# Fitting a minibinder to the strands and loops of a CdiA-CT domain

How does a small helical protein grip a surface where hydrophobic side chains lie among charges and exposed backbone? Covering a nonpolar group usually pays, but a polar group stripped of water needs a new partner. Our site poses this problem on a bacterial CdiA-CT RNase A domain-containing protein from Burkholderiaceae. Every structure and binding effect discussed here is computed, not measured.

The target sequence: MTQQGTAKLAEAMRVSPDMADQIGLSIDMAVPFGFAGSIKAARAASVRMGRIHLQMHEAKALNPRLGGHTLQKHVGKDEAWLRERLKRESGRDIVSSFTNIEQAERAISEAVDANAARIRTWAQSSTRSATIMVTKVVSGDIGYGVTRETGTLTRMNQVFVVLKYETYNGMPYYVLTAYLE

The starting minibinder, 92 residues long: MRQRIADLAEEIVDALGLDTSDFDEVYDIVKTEVGEAMRERGIRSPRDLERGERRLRRLLRRVRAGDPEVRALLRGLDDREAIRRLLAIAYA

This is the structural model for those sequences.
């Protein structure tokens, strides 16, 4: 029974066990195949992301139209970099950075995990939006930012994560961007 | 509102063939232009916002299709100017 159910779900996912481990995917066996309305939606709804490995989500220089930009714009940025961005991007009221990749991956993983049901519903919907934005207040020192209102560097603990519904590196959706407020 | 702006920004990035890293800048432009339309043109309800969104998506489908009329509307504009022009038309 379990072997047959596992094989059926693996086919819907089309991801090898080795690939799933490398990109932090797991399969949610609770999603009924017929409920999703299509094979692609069933695959997307069957995936639950485990630990986020941001390098697998990030766009590569050779194909900058696919993948995210969290590492490029929101990880390990110092105060001077943030203030220059705030000056250059006059319509932006808040700039932020995770302290480092470890804190970014932890915070993003917690936000995605806390919103797993919303993400599953979105992924299986026939009318799903191109993206979903989820958020969570995460404990500990995960990063900082500067607001235009105060002009001061402050610790930030609310993570926002934007997922895009598009296949990349075996994932049916990926982290397009994540940031703090 | 953030979800609406993020969706529109991603659709613009895709339709205009921009890099994914341009998402943040496009997000800010959409936020500014939609906010300005709400203040200046009396767009105040979710229904009015949805109307603007439908108009924008229709324009973006025409951009993807290479529609000559829409190409003429955007001729000579850089990406920022083109995005603002499309938003101005959609939320007029």
């Amino acid at each position: 029974m379990t072997q047959q159910g596992t094989a059926k779900l693996a086919e819907a996912m089309r991801v090898s066990p080795d690939m799933a481990d490398q990109i932090g995917l797991s399969i949610d066996m609770a999603v009924p195949f017929g409920f999703a309305g299509s094979i692609k939606a069933a695959r997307a709804a069957s995936v639950r992301m485990g630990r986020i490995h941001l390098q697998m989500h990030e766009a590569k220089a050779l194909n900058p139209r696919l993948g995210g930009h969290t590492l490029q714009k929101h990880v390990g940025k110092d105060e001077a970099w943030l203030r220059e961005r705030l000056k250059r991007e006059s319509g932006r009221d808040i700039v932020s950075s995770f302290t480092n990749i470890e804190q970014a991956e932890r915070a993003i993983s917690e936000a995605v995990d806390a919103n797993a049901a919303r993400i599953r519903t979105w992924a299986q919907s026939s009318t799903r939006s191109a993206t979903i934005m989820v958020t969570k207040v995460v404990s500990g020192d995960i990063g900082y930012g500067v607001t235009r209102e105060t002009g001061t560097l402050t610790r930030m603990n609310q993570v926002f994560v934007v997922l895009k519904y598009e296949t990349y590196n075996g994932m049916p959706y990926y982290v397009l961007t994540a940031y703090l407020e | 509102m953030r979800q609406r702006i993020a969706d529109l920004a991603e659709e613009i990035v895709d339709a205009l063939g921009l890099d994914t890293s341009d998402f943040d800048e496009v997000y800010d432009i959409v936020k500014t232009e939609v906010g300005e339309a709400m203040r200046e043109r009396g767009i105040r309800s979710p229904r009015d916002l949805e109307r603007g969104e439908r108009r924008l998506r229709r324009l973006l489908r025409r951009v993807r299709a290479g529609d000559p009329e829409v190409r003429a509307l955007l001729r000579g504009l850089d990406d920022r100017e083109a995005i603002r022009r499309l938003l101005a038309i959609a939320y007029a």

In the starting model, binder helix 1 lays R2, Q3, D7 and E10 against the target's strands. A loop and helix 2 follow, bringing binder D19, T20, S21, D24 and D28 to a region made mostly of loops, while binder F23 rests on target H69, L176 and T177. We compare each design with the baseline, the best design so far. Substitutions always refer to the binder.

## The two helices and their footholds

Does S21->E reduce the binder's affinity for the target?

Prediction: No, affinity seems steady. Binder S21, in helix 2, lies against target H69, and its backbone hydrogen-bonds to target K73. Glutamate keeps the backbone bond and exchanges the H69 contact for packing and a hydrogen bond with target Q72. The trade appears even, and the baseline stays.

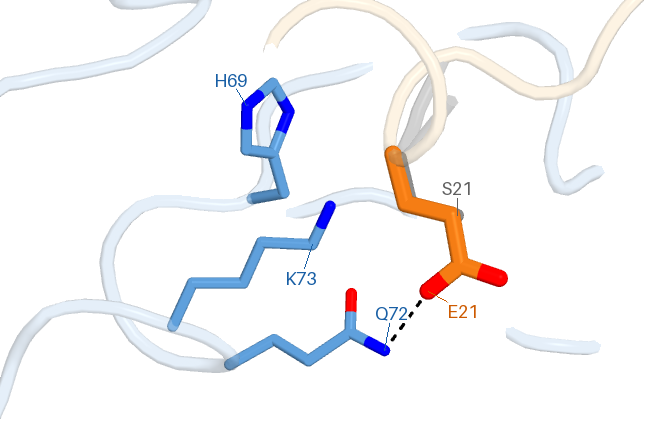
S21->E beside target H69, Q72 and K73, with the old side chain gray, the new one orange and target residues blue. Dashes in these pictures mark polar contacts in a single prediction; the text follows the consensus of the predictions, so the two can differ.

Would the Q3->R design bind the target less well than the baseline?

Prediction: Yes, far less well. In helix 1, binder Q3 hydrogen-bonds to the backbone of target T131 and M133, also bonds to the T131 side chain, and touches I132. With arginine, the binder cannot be placed reliably. An amide can both donate and accept hydrogen bonds along a strand, which the longer, donor-only arginine probably cannot imitate. We keep Q3.

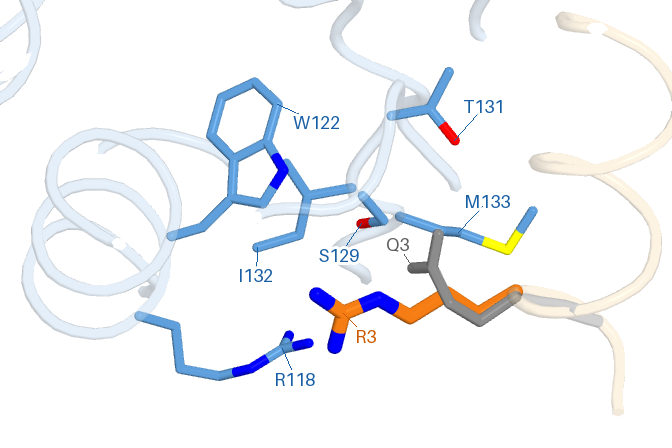
Q3->R, laid onto the baseline pose, near target T131, I132 and M133.

How should we rate E10->W for affinity: positive, negative or null?

Prediction: Positive, most likely. Binder E10, in helix 1, touches target T131 and forms a salt bridge with K164. Tryptophan gives up the bridge but covers both residues and reaches target A130 and L176, so burying nonpolar surface plausibly outweighs an exposed ion pair.

Elsewhere, binder T20, F23 and Y27 gain contacts with target L176, V162 and M133, respectively, while binder Q3 and D7 lose some hydrogen bonding to target T131. This design becomes the baseline.

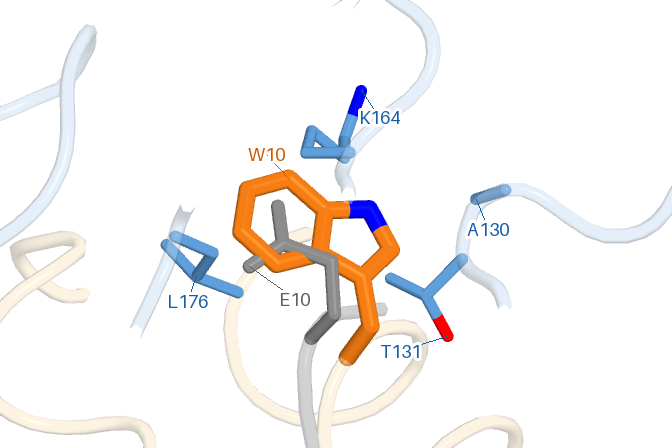
E10->W among target A130, T131, K164 and L176.

## The scaffold and the connecting loop

Does L73->E weaken binding?

Prediction: No, affinity seems unchanged. Position 73 sits in helix 4, where neither leucine nor glutamate keeps contact with the target, which may explain why such different chemistry is tolerated. The substitution is not carried forward.

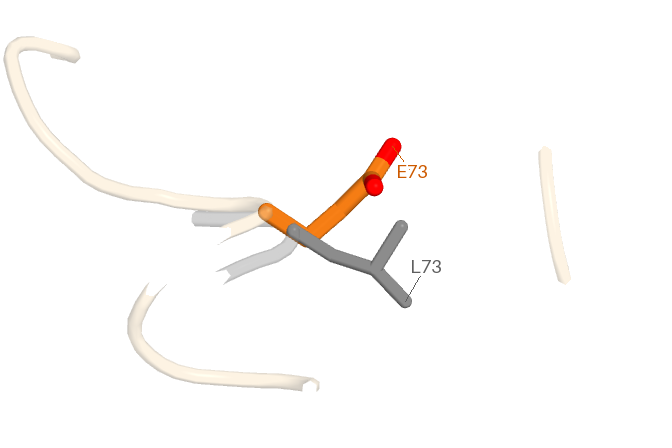
L73->E, with no target residue near enough to draw.

Would D19->L + S21->E + I29->A bind less well than the baseline?

Prediction: Yes, much less well, and no dependable bound arrangement emerges. In the baseline, binder loop residue D19 rests on target P64, binder S21 meets target H69 and K73, and binder I29, in helix 2, has no lasting target contact. S21->E alone makes little difference in the starting design, so suspicion falls on the altered loop or on lost internal packing at position 29. This design cannot separate them, and we set it aside.

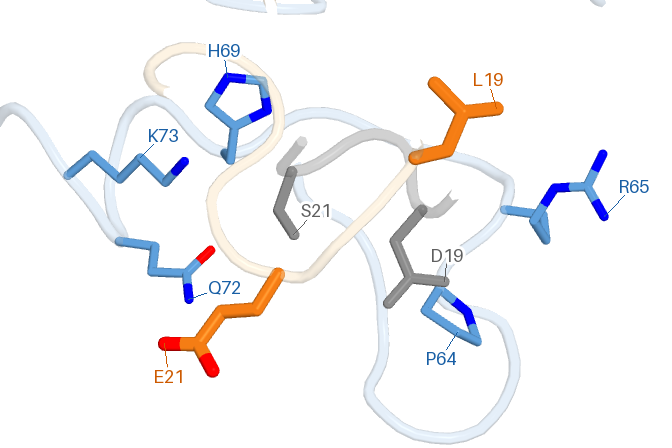
S21->E and D19->L, laid onto the baseline pose, near target P64, R65, H69, Q72 and K73.

Is R2->Y + W10->Q + G17->Q positive, negative or null for affinity?

Prediction: Strongly negative, most likely. Binder R2 lies across target M133 and F160 and pairs with E181, binder W10 covers its strand patch, and binder G17 grazes target R65. The new design has no trustworthy pose. It removes a positive charge and a broad ring from helix 1 and a flexible glycine from the loop, and any of these losses could contribute. The baseline stands.

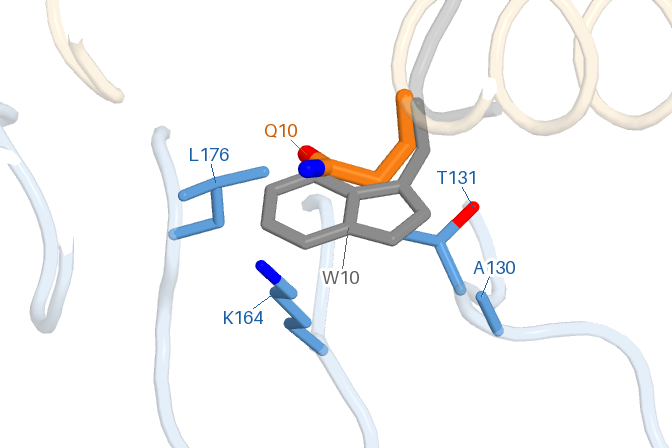
W10->Q beside target A130, T131, K164 and L176.

Does Q3->P + W10->L + D19->L reduce affinity?

Prediction: Yes, affinity seems to decrease. Proline loses the strand contacts of binder Q3, and leucine at position 10 touches only target K164. Binder R2 also loses its hold on target M133, F160 and E181, suggesting that the start of helix 1 comes loose.

Binder L19 adds target R65 to the P64 contact, and binder F23 and D24 gain packing on target H69 and R92, respectively. These gains apparently do not compensate, and we keep none of the substitutions.

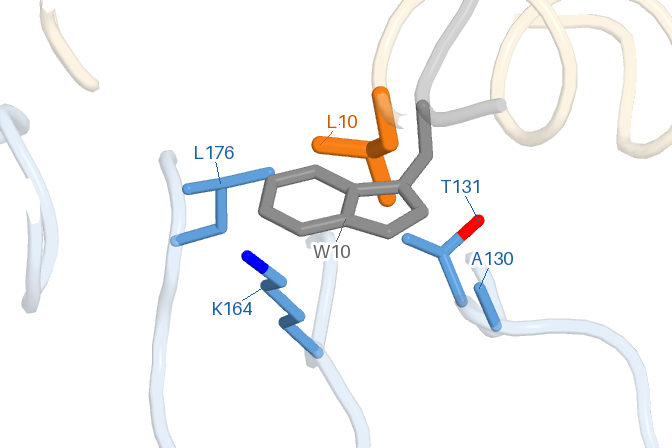
W10->L from the combined design, with target A130, T131, K164 and L176.

## The face of helix 2

Would F23->H + D24->Q + E25->Q bind less well than the baseline?

Prediction: Yes, by a wide margin. Binder F23 nestles against target V162, L176 and T177. Binder D24 hydrogen-bonds to target H69 and pairs with R85, while binder E25 only brushes target R92. After substitution, the binder's placement is uncertain. A more polar ring on a largely nonpolar patch could be costly, as could a neutral amide facing arginine, but neither is tested separately here. The baseline is unchanged.

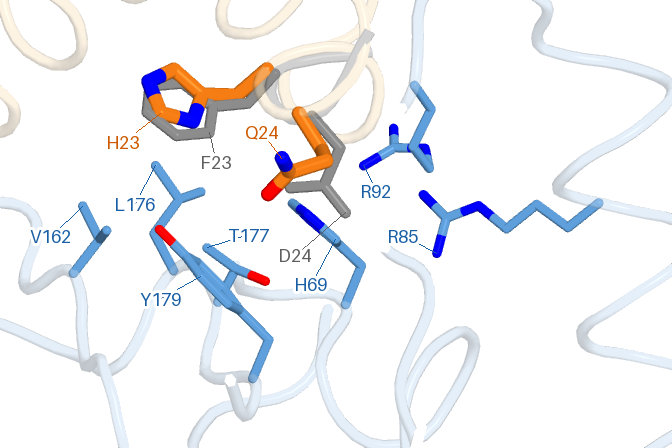
D24->Q and F23->H, laid onto the baseline pose, near target H69, R85, V162, L176 and T177.

What rating does D7->P + Y27->L + D28->V earn for affinity: positive, negative or null?

Prediction: Very negative, most likely, with no reliable pose to inspect. In the baseline, binder D7 hydrogen-bonds to target T131, binder Y27 touches target M133, and binder D28 pairs with target R92 while lying near the like-charged E89. Proline lacks the backbone NH that a helix needs and may distort helix 1, though the helix 2 substitutions could also matter. We discard the set.

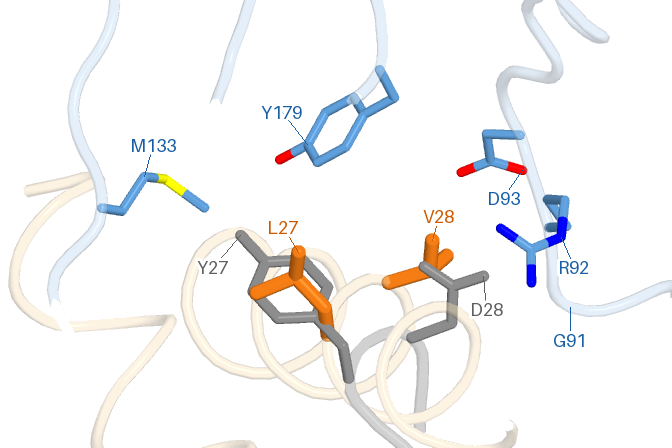
D28->V and Y27->L near target G91, R92, D93, M133 and Y179.

Does Y27->F lower affinity?

Prediction: No, affinity seems to hold. Both rings lie against target M133, suggesting that the tyrosine hydroxyl adds little. Binder D24 gains a hydrogen bond to target T177 without evident benefit, and the baseline retains Y27.

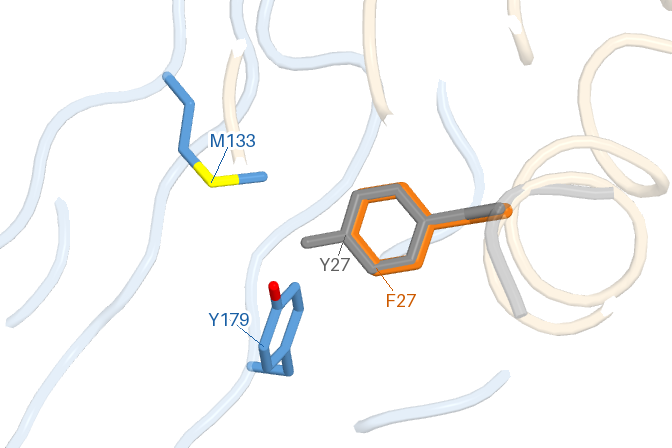
Y27->F beside target M133 and Y179.

## Helix 1 and the loop beyond it

Would W10->L alone bind less well than the baseline?

Prediction: Yes, less well. Leucine still touches target A130, T131 and K164 but no longer reaches L176. Binder T20 loses target L66, and binder Y27 loses target M133. Hydrogen bonds from binder Q3 and D7 to target T131 return, and binder D14 pairs with target K164, yet the balance is unfavorable. The reach of the indole ring probably matters beyond simple hydrophobicity, and W10 stays.

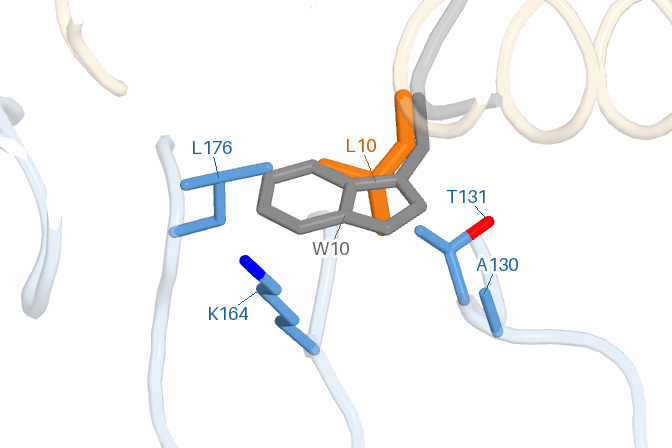
W10->L among target A130, T131, K164 and L176.

Should we call D14->E positive, negative or null for affinity?

Prediction: Null, most likely. This helix 1 side chain grows by a methylene and keeps its charge, and neither version engages the target consistently. The baseline remains as it is.

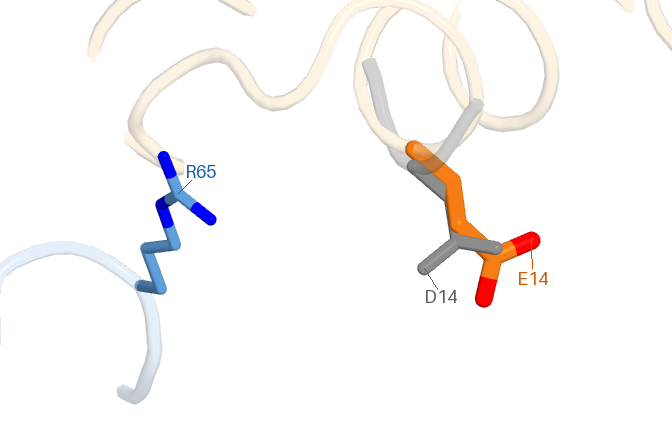
D14->E with target R65.

Does D19->L alone reduce affinity?

Prediction: Yes, affinity seems to fall. Both side chains rest on target P64, so the contacts do not explain the difference. Aspartate just before a helix often caps it, and its charge may suit nearby target R65, but these are conjectures. We keep D19.

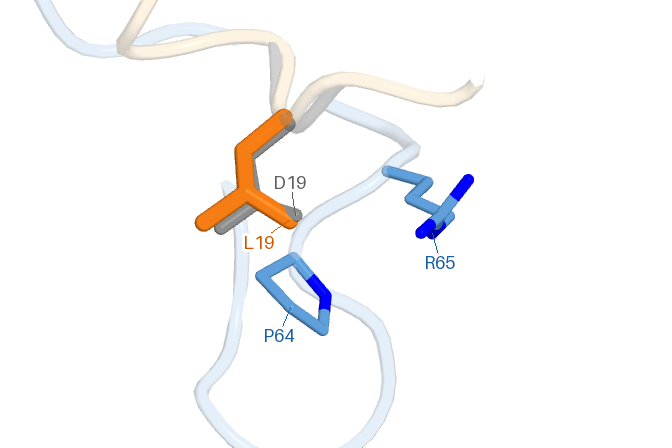
D19->L beside target P64 and R65.

## The target's charged rim

Would D14->E + S21->E + D28->A bind less well than the baseline?

Prediction: No, it is expected to bind better, and it becomes the baseline. Binder position 14 still has no lasting target contact. Binder E21 leaves target H69, hydrogen-bonds to Q72 and packs against K73 while keeping the backbone bond. Binder A28 still touches target R92, shedding both the salt bridge and the like-charge approach to target E89. Binder D24 now pairs with target R92, although binder E25 comes up against target E89.

Relief of repulsion at position 28 is a tempting explanation, since the other substitutions each appear neutral alone. But D28->A is never tested by itself, so the credit belongs to the combination.

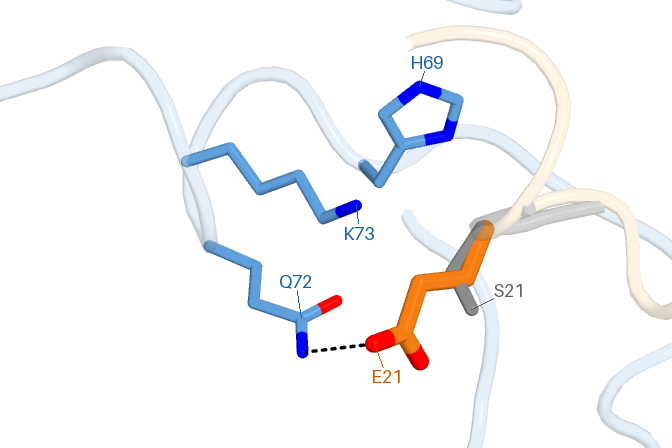
S21->E from the combined design, with target H69, Q72 and K73.

How does D24->L rate for affinity: positive, negative or null?

Prediction: Sharply negative, most likely. Binder D24 forms salt bridges with target R85 and R92, hydrogen-bonds to target H74, and bonds through its backbone to R92. With leucine, no convincing complex emerges. A hydrocarbon side chain presumably leaves this polar, positive cluster without its partner. D24 stays.

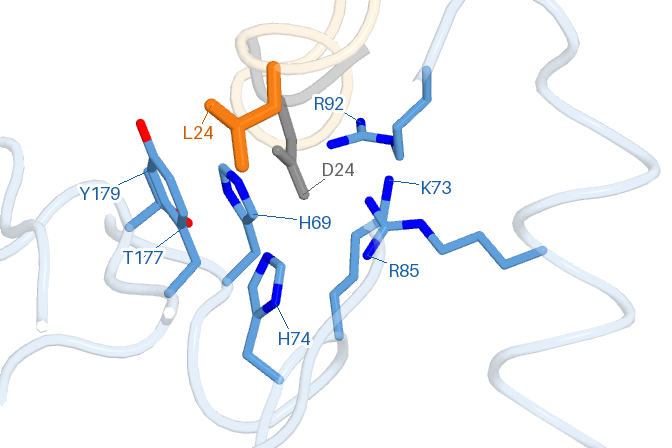
D24->L, laid onto the baseline pose, near target H69, H74, R85 and R92.

## The whole interface

The best design is E10->W + D14->E + S21->E + D28->A, predicted to bind far better than the starting design through a confidently modelled interface.

Its sequence: MRQRIADLAWEIVEALGLDTEDFDEVYAIVKTEVGEAMRERGIRSPRDLERGERRLRRLLRRVRAGDPEVRALLRGLDDREAIRRLLAIAYA

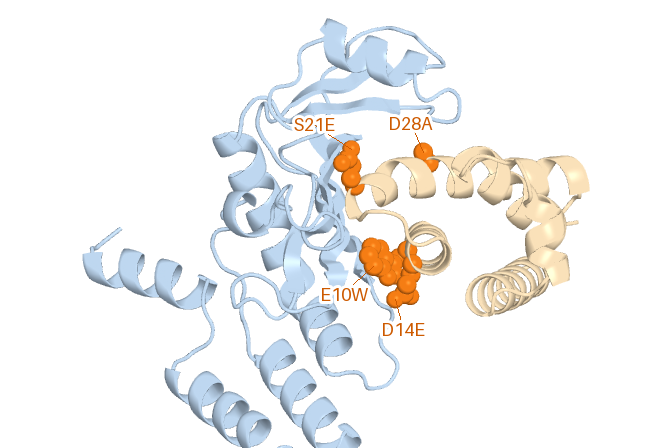
The final complex, with the target pale blue, the binder pale orange and side chains that differ from the start as orange spheres.

What, then, does this target want? Along its strands, the predictions favor glutamine at binder position 3 to meet exposed backbone, and a broad aromatic at position 10 to reach target L176. Binder R2 and F23 add packing, with R2 also pairing with target E181, though neither is tested alone. At binder position 27, tyrosine and phenylalanine serve about equally.

Toward the loops, the predictions favor aspartate at binder position 24, facing target R85 and R92, and at position 19, which pairs with target R65 in the final model. Binder T20, never varied, hydrogen-bonds to the target's loop backbone. A small neutral residue at position 28 is favored in company with glutamates at 14 and 21.

The predictions argue against arginine at binder position 3 and leucine at 10, 19 or 24. Proline in helix 1 also looks risky, although that evidence comes only from combined substitutions.